# Mutating a minibinder against African swine fever virus RPB5

The target is the DNA-directed RNA polymerase RPB5 homolog of African swine fever virus.

Target sequence: MAMQKLFTYIYEFIEYRKMVLLEEKVPYDKFVQMVLNTGFFRINAETLNHGIVSVFIFGANGKYVHHGGDMRTLLTNTLNEKKHYEELILIVDKPVLSKKNILDIIVEQRAANPTIVINIYPYHLFCINIPKVSAIPKHKLITQEEAQEFLGREYLQPQDLMQISASDPPVVWLGGRPGDFVQIERPSETAMHAVVIRFITKSKI

Starting binder sequence: GLTIEEVEKKYDKLFEKYLEDPDEMSDKELYELLSYVQILAEYYKAKGENEKYTFLIYLYAELEKFIFEKENN

Here is the predicted structure of the unmutated complex.
């Protein structure tokens, strides 16, 4: 079942981002019941900076992904909880990403809460453990200091680098944001490993 | 030949089946899925849809590994 892969890998995603669960992992059957009965399953995790990331996994046909008003109420109530939210991650069935009434709510909530990152992603990004795919080059975030050192050495500005979208699968798993830098390690014919640095830009959503 | 829209629909059905229970997929179905993933990856690369292309490249690699392991068990 697609939900079984999503359930397995969403916890691997949380671990990959080095976050700590704030609740115990529930059995898969309870996860399915919550999605069906409540319309979503919610996972709260704490980052290394002691901020909270909330992951919402929405059912494909629930009211929250059908009616903008229900989505607005859910997000508004969540963000009015007096907690140090760093990011909200909304995981939805792919057709939801084309629903203007839902996407308008995301834009509205971002504008109302500029210090909190609000992201919406399709299920499939979490149905493969993206970082563990061994045939693909390794991606990692580098610090602003590391990036500026590289840029200064090469006499470059960030806009001179090749770009990568904040919605690109390895960047989503890393938690990269627009303005961050990604290092990509590739094999080279004349060197054992070639390193490429790309600048993260905004996604279309 | 199939249109891209037809390939996308066939891909969607097979990928959902793969996510539900890959062990119930026939070898024919798995190789069809792999073929559709390749066709869509080439199409999205040509269209500059890099996010969609990149996901399909990761999926292609996972499918090859799954098929290889299945054939050697």
């Amino acid at each position: 079942m697609a939900m079984q892969k999503l359930f397995t890998y969403i916890y691997e995603f949380i671990e990959y981002r080095k976050m700590v669960l704030l609740e115990e992992k529930v059995p898969y059957d309870k996860f399915v019941q919550m999605v069906l009965n409540t319309g979503f399953f919610r996972i709260n995790a704490e980052t290394l900076n002691h901020g909270i990331v909330s992951v919402f996994i929405f059912g494909a046909n629930g009211k929250y992904v059908h009616h903008g008003g229900d989505m607005r109420t859910l997000l508004t109530n969540t963000l009015n909880e007096k907690k140090h939210y760093e990011e909200l991650i909304l995981i939805v069935d792919k057709p939801v990403l084309s629903k203007k009434n839902i996407l308008d709510i995301i834009v509205e909530q971002r504008a109302a809460n500029p210090t909190i990152v609000i992201n919406i992603y399709p299920y499939h990004l979490f149905c493969i453990n993206i970082p563990k795919v061994s045939a693909i080059p390794k991606h990692k975030l580098i610090t602003q200091e590391e990036a500026q050192e590289f840029l200064g050495r090469e006499y470059l500005q960030p806009q001179d680098l090749m770009q990568i979208s904040a919605s690109d699968p390895p960047v989503v798993w890393l938690g990269g944001r627009p303005g961050d830098f990604v290092q990509i390690e590739r094999p080279s014919e004349t060197a054992m490993h070639a390193v490429v640095i790309r600048f993260i830009t905004k996604s279309k959503i | 030949g199939l249109t891209i829209e037809e390939v996308e629909k066939k891909y969607d059905k097979l990928f959902e089946k793969y996510l539900e229970d890959p062990d119930e997929m026939s070898d024919k179905e798995l190789y069809e899925l792999l073929s559709y993933v390749q066709i869509l990856a080439e199409y999205y690369k040509a269209k500059g849809e890099n996010e969609k292309y990149t996901f399909l490249i990761y999926l292609y690699a996972e499918l090859e590994k799954f098929i290889f392991e299945k054939e050697n068990n």

All structures and binding outcomes here are computed predictions, not experimental measurements.

## Mutant 1

Binder Pro22 to Asp and Glu32 to Gln change loop and helix 2 residues without steady target contacts. The pair underperforms in silico, so the starting design remains the current lead. Asp22 forms a salt bridge with target Lys5, but binder Asp12 loses its bridge to target Lys94, possibly offsetting the gain.

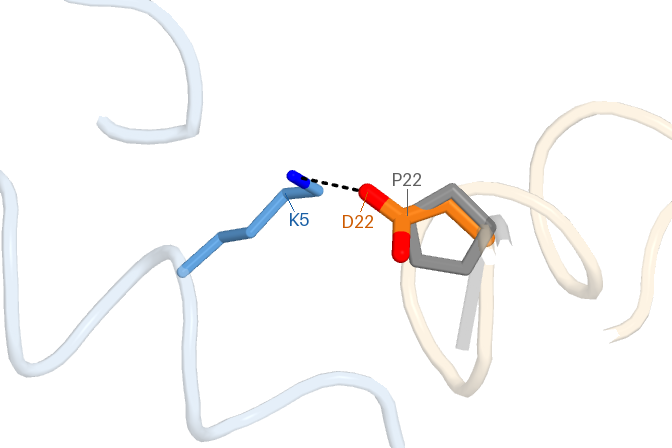
Binder Pro22 to Asp near target Lys5, with the old side chain gray, the new orange and the target blue. Only one of the repeated predictions is pictured each time, with dashes for its possible hydrogen bonds; some don't hold up in repeat predictions, and the text doesn't count them.

## Mutant 2

Binder Leu19 to Val shortens a helix 1 side chain resting against target Ala2 and Cys127. This is predicted to improve binding and becomes the current lead. Valine keeps both contacts and adds target Lys5, perhaps because a smaller residue lets the helix settle closer.

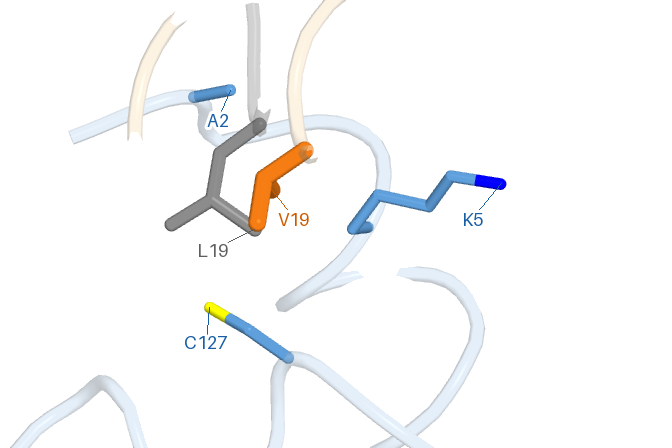
Binder Leu19 to Val beside target Ala2, Lys5 and Cys127.

## Mutant 3

Binder Val19 to Gln accompanies Tyr58 to Trp in helix 3, where the tyrosine nestles among target Ile130, Val133, Ile136 and Pro170. The combination is predicted to be severely damaging. No reliable complex emerges; polarity at 19 or bulk at 58 could be responsible.

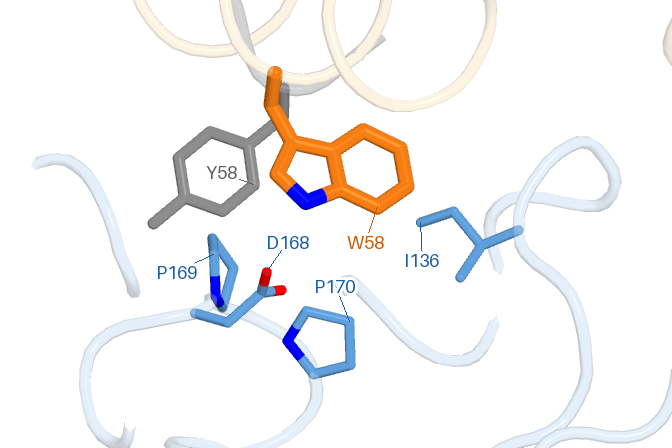
Binder Tyr58 to Trp near target Ile136 and Pro170, old binder overlaid on the new pose.

## Mutant 4

Binder Val19 to Tyr and Ile57 to Trp enlarge residues that respectively contact target Cys127 and graze Ile136. The mutant underperforms badly in silico. Its placement is uncertain, though a large ring may not fit where valine did.

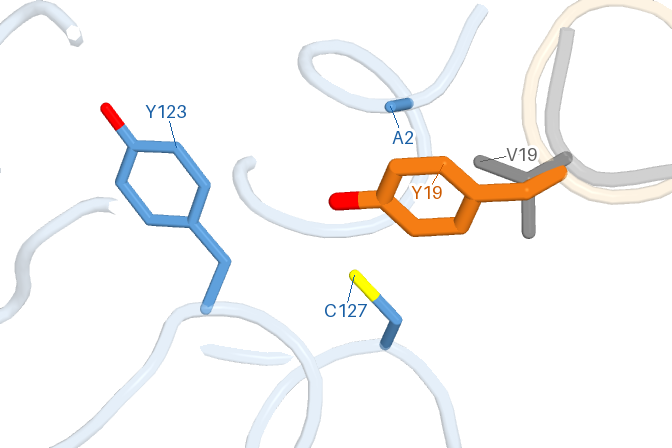
Binder Val19 to Tyr near target Ala2, Tyr123 and Cys127, old binder overlaid on the new pose.

## Mutant 5

Binder Glu20 to Asp shortens a helix 1 acid touching target Ala2. It is predicted to impair binding. Aspartate touches target Met1 instead, a shift that does not clearly explain the decline.

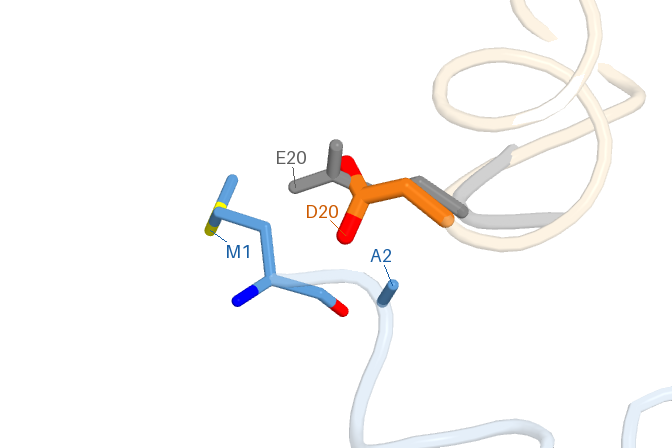
Binder Glu20 to Asp beside target Met1 and Ala2.

## Mutant 6

Binder Phe55 to Gln removes a helix 3 ring lying against target His124 and Ile128. Predicted binding is greatly impaired. No dependable pose remains, suggesting that a flexible amide cannot replace the ring's nonpolar packing.

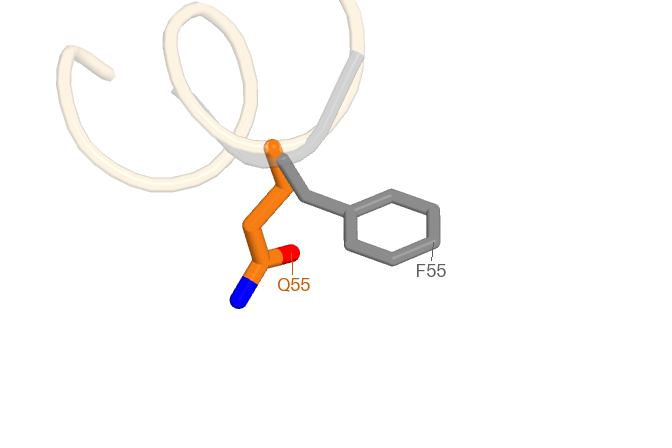
Binder Phe55 to Gln, old binder overlaid on the new pose, with no target residue close enough to draw.

## Mutant 7

The binder receives Thr3 to Ser, Glu16 to Asp and Glu62 to Asp. Thr3 has no steady partner, Glu16 hydrogen-bonds to target Met1's backbone, and Glu62 touches target Ile128. The set is predicted to be neutral and is not kept. Asp16 loses Met1, but Asp62 retains Ile128, and a new salt bridge from binder Glu8 to target Lys94 may compensate.

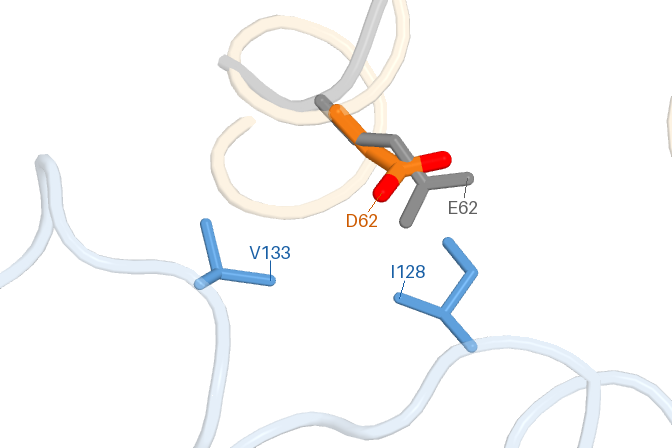
Binder Glu62 to Asp beside target Ile128 and Val133.

## Mutant 8

Binder Thr54 to Trp, Phe55 to Trp and Tyr58 to Ile remodel helix 3. Thr54 hydrogen-bonds to target Asp168, while the rings cover the hydrophobic patch around target Ile128 and Ile130. Together the mutations are predicted to be highly damaging. Without a credible pose, none can be singled out.

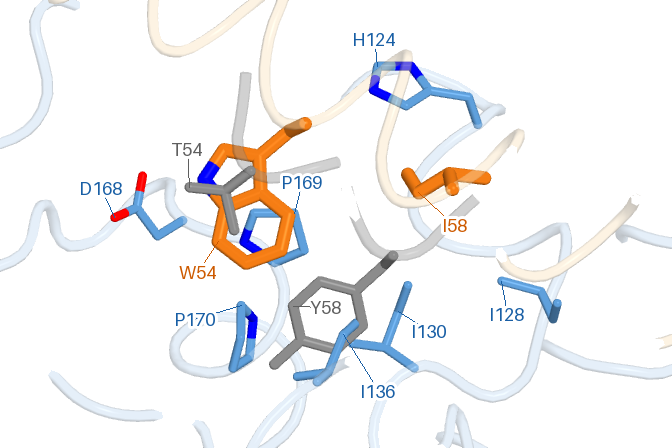
Binder Tyr58 to Ile and Thr54 to Trp near target Ile130, Ile136, Asp168 and Pro169.

## Mutant 9

Binder Val19 to Gln, facing target Ala2, Lys5 and Cys127, joins Lys65 to His, where lysine brushes target Ser134. The pair strongly underperforms in silico. Neither Gln19 mutant docks convincingly, which casts suspicion on glutamine without isolating it.

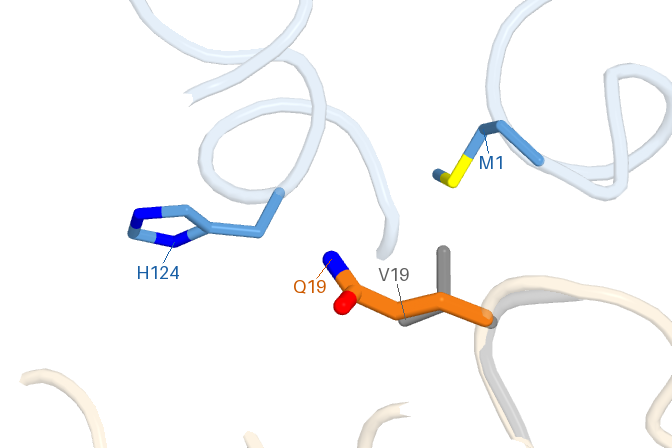
Binder Val19 to Gln near target Met1 and His124, old binder overlaid on the new pose.

## Mutant 10

Binder Phe15 to Val removes the helix 1 ring that meets target His124. This is predicted to impair binding sharply. The binder has no trustworthy placement; valine probably cannot span the gap the ring filled.

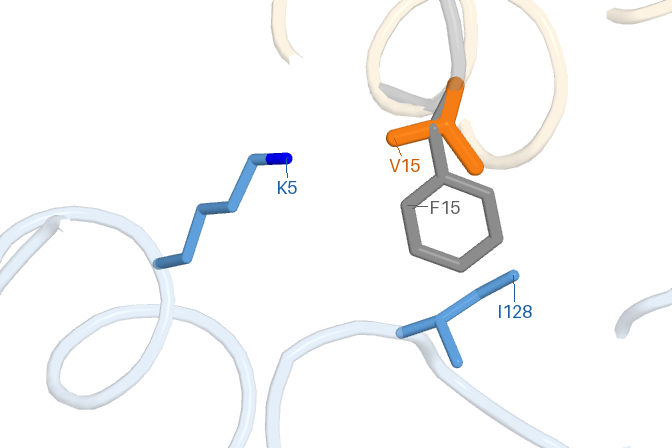
Binder Phe15 to Val near target Lys5 and Ile128, old binder overlaid on the new pose.

## Mutant 11

Binder Tyr58 to Leu replaces the ring contacting target Ile130, Val133, Ile136 and Pro170. It probably underperforms in silico. Leucine keeps the aliphatic partners but misses Pro170, suggesting that reach matters alongside hydrophobicity.

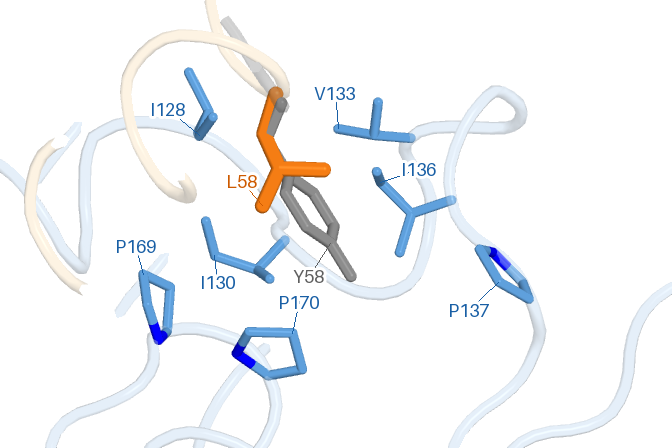
Binder Tyr58 to Leu among target Ile130, Val133, Ile136 and Pro170.

## Mutant 12

Binder Glu51 to His and Thr54 to Trp replace hydrogen-bond partners of target Ser165 and Asp168, while Ala61 to Tyr enlarges a residue touching target Ile136. The prediction is that this is probably damaging. Tyr61 adds target Ala135, but both hydrogen bonds disappear, as does binder Glu49's salt bridge to target Lys204. The polar losses may outweigh the added packing.

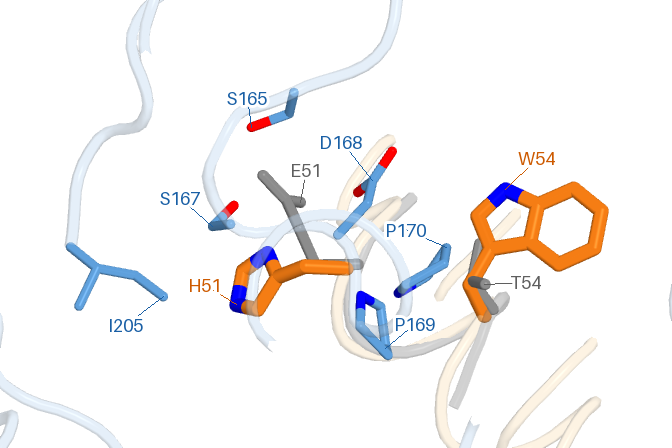
Binder Glu51 to His and Thr54 to Trp near target Ser165, Ser167, Asp168 and Pro169.

## Mutant 13

Binder Phe55 to Tyr adds a hydroxyl to the ring against target His124 and Ile128. It is predicted to be tolerated, leaving the lead unchanged. Tyrosine hydrogen-bonds to the His124 backbone and also reaches target Leu125, Ile130 and Pro169. Loss of binder Glu49's salt bridge may cancel these gains.

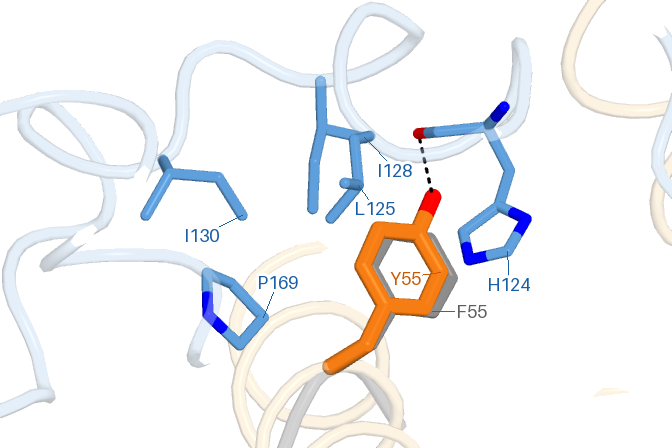
Binder Phe55 to Tyr among target His124, Leu125, Ile128, Ile130 and Pro169.

## Mutant 14

Binder Glu51 to His, now alone, alters the contact with target Ser165 and Ser167. The mutation is predicted to be damaging. Histidine still touches Ser167, but the Ser165 hydrogen bond and binder Glu49's salt bridge vanish again. Glutamate likely secures this polar edge.

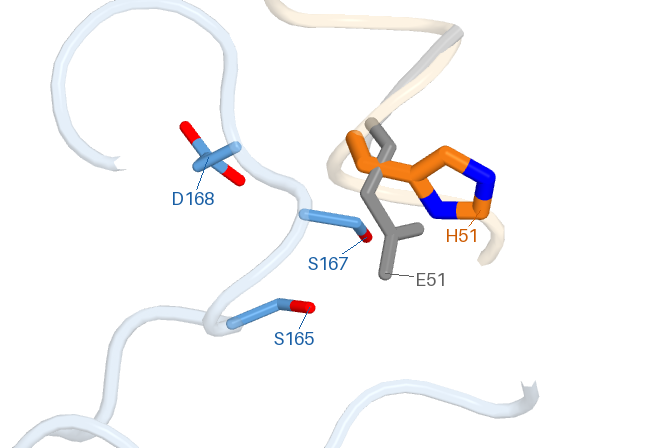
Binder Glu51 to His beside target Ser165, Ser167 and Asp168.

## Mutant 15

This binder combines Thr54 to Ile, Tyr58 to Ile and Glu71 to Lys. Thr54 bonds to target Asp168, Tyr58 reaches target Pro170, and Glu71 lacks steady contacts. The mutant underperforms in silico. Ile54 touches target Pro169 and Pro170 but lacks threonine's hydrogen bond, Ile58 misses Pro170, and binder Glu51 approaches the like-charged Asp168. Any of these could contribute.

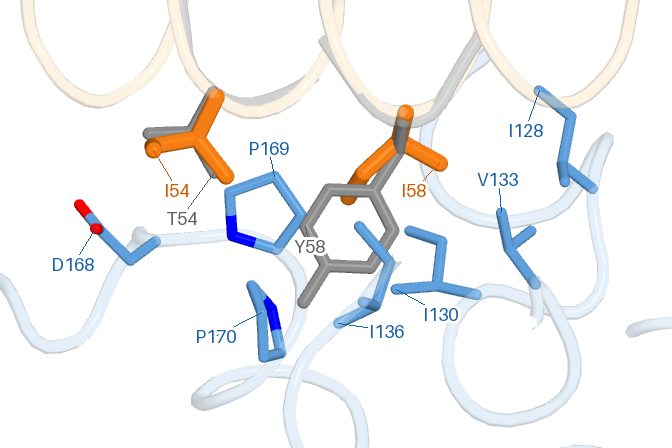
Binder Tyr58 to Ile and Thr54 to Ile near target Ile136, Asp168, Pro169 and Pro170.

## Mutant 16

Binder Glu16 to Ala, Pro22 to Asp and Ile57 to Leu come together. Glu16 bonds to target Met1's backbone, Pro22 has no steady partner, and Ile57 grazes target Ile136. The set is predicted to be advantageous and joins Val19 in the current lead. Ala16 and Leu57 only skim the target, while Asp22 forms a salt bridge with target Lys5, which binder Tyr18 now also touches. That pairing may help, but it also appears in mutant 1, so Asp22 cannot take sole credit.

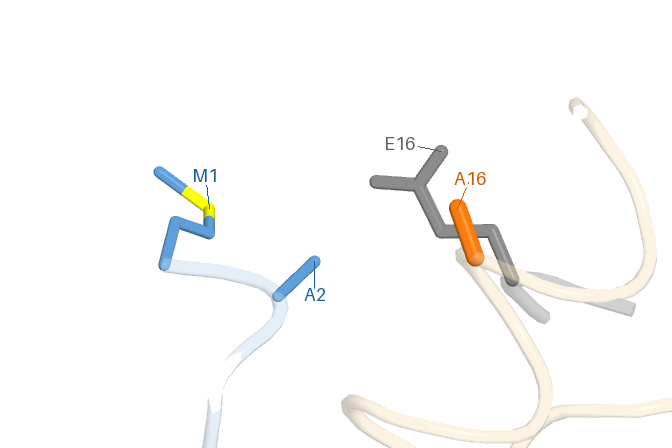
Binder Glu16 to Ala beside target Met1 and Ala2.

## Mutant 17

Binder Glu62 to Asp shortens an acid that now only brushes target Ile128 and Val133. Predicted binding is essentially unchanged, and the lead stands. Aspartate rests against Ile128, suggesting that either acid fits.

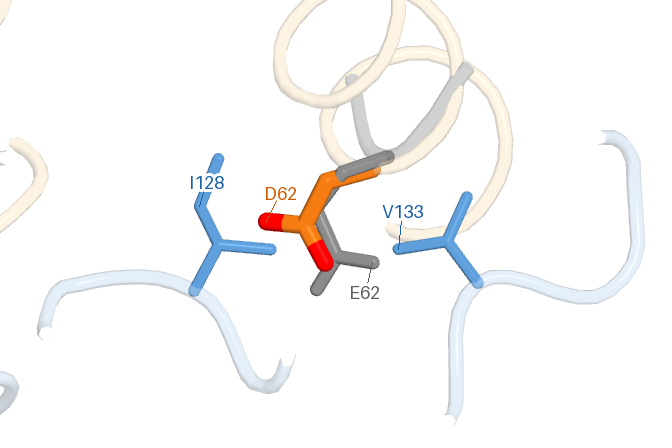
Binder Glu62 to Asp near target Ile128 and Val133.

## Mutant 18

Binder Val19 to Ala trims a residue that touches target Lys5 and Cys127 and shares a backbone hydrogen bond with Lys5; Lys65 to Gln changes one without steady contacts. The pair outperforms the current lead in silico and replaces it. Alanine preserves those interactions, while binder Phe15 gains target Cys127 and binder Phe55 gains target Leu125. Closer seating would fit mutant 2, although Gln65 may also contribute.

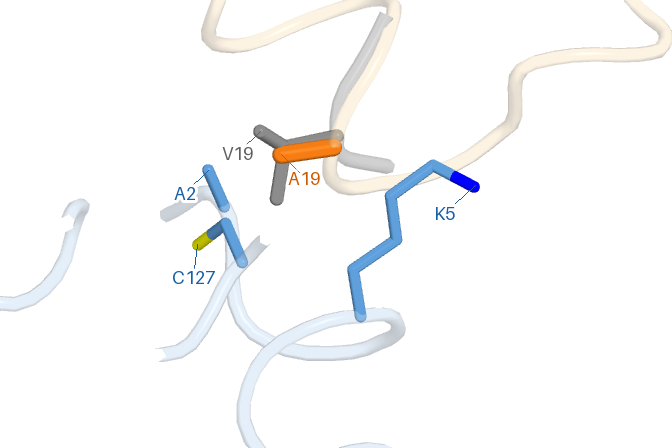
Binder Val19 to Ala beside target Ala2, Lys5 and Cys127.

## Mutant 19

Binder Val37 to Ala and Gln38 to Lys in helix 2, with Glu71 to Lys in helix 3, alter residues lacking steady target contacts. They are predicted to be tolerated but are not adopted. The replacements also make no lasting contact, which may explain the tie, although binder Glu20 loses its hydrogen bonds to the target backbone.

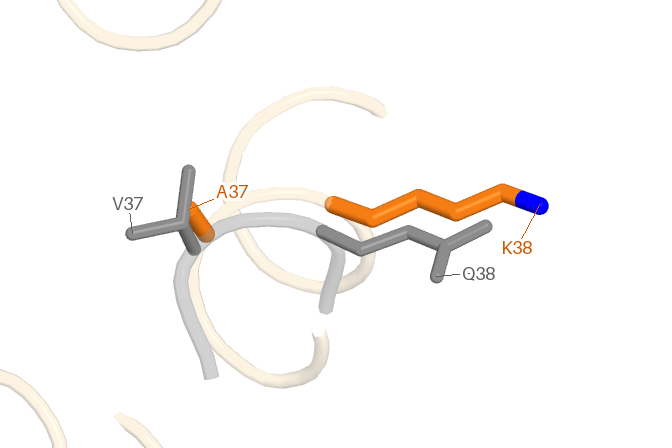
Binder Val37 to Ala and Gln38 to Lys, with no target residue close enough to draw.

## What the predictions favor

Mutant 18 is the best design and far outperforms the start in silico. It carries Glu16 to Ala, Leu19 to Ala, Pro22 to Asp, Ile57 to Leu and Lys65 to Gln.

Final binder sequence: GLTIEEVEKKYDKLFAKYAEDDDEMSDKELYELLSYVQILAEYYKAKGENEKYTFLLYLYAELEQFIFEKENN

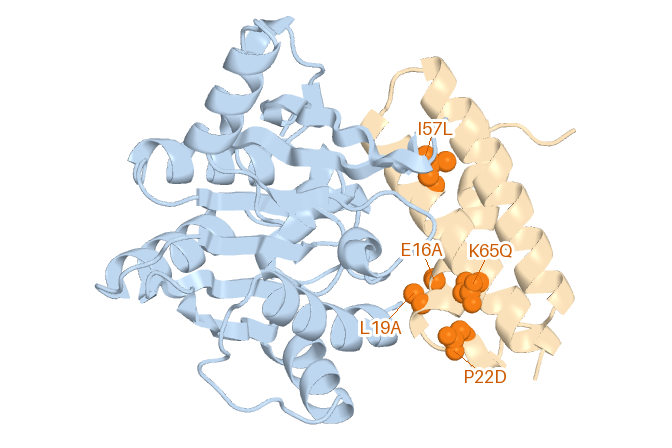
The final complex, with the target pale blue, the binder pale orange and side chains differing from the start as orange spheres.

The predictions favor an aromatic center on the binder: Phe15 against target His124 and Cys127, Phe or Tyr at 55 against target His124, Leu125 and Ile128, and Tyr58 spanning target Ile130, Val133, Ile136 and Pro170. Binder position 19 does best small and nonpolar, with its backbone bonded to target Lys5.

Around this center, they favor matched polar groups: binder Glu51 with target Ser165, binder Thr54 with target Asp168, and binder Glu20 reaching the target's N-terminal backbone. Acids meet the target's lysines in the final model, with binder Glu8 and Asp12 at Lys94, binder Asp22 at Lys5, and binder Glu49 at Lys204.

They disfavor removing the binder's rings at 15, 55 and probably 58, shortening Glu20, or putting histidine at 51. Large or polar residues at 19, hydrophobic replacements for Thr54 and tryptophan in the aromatic center also look best avoided, though that evidence comes only from combined mutations.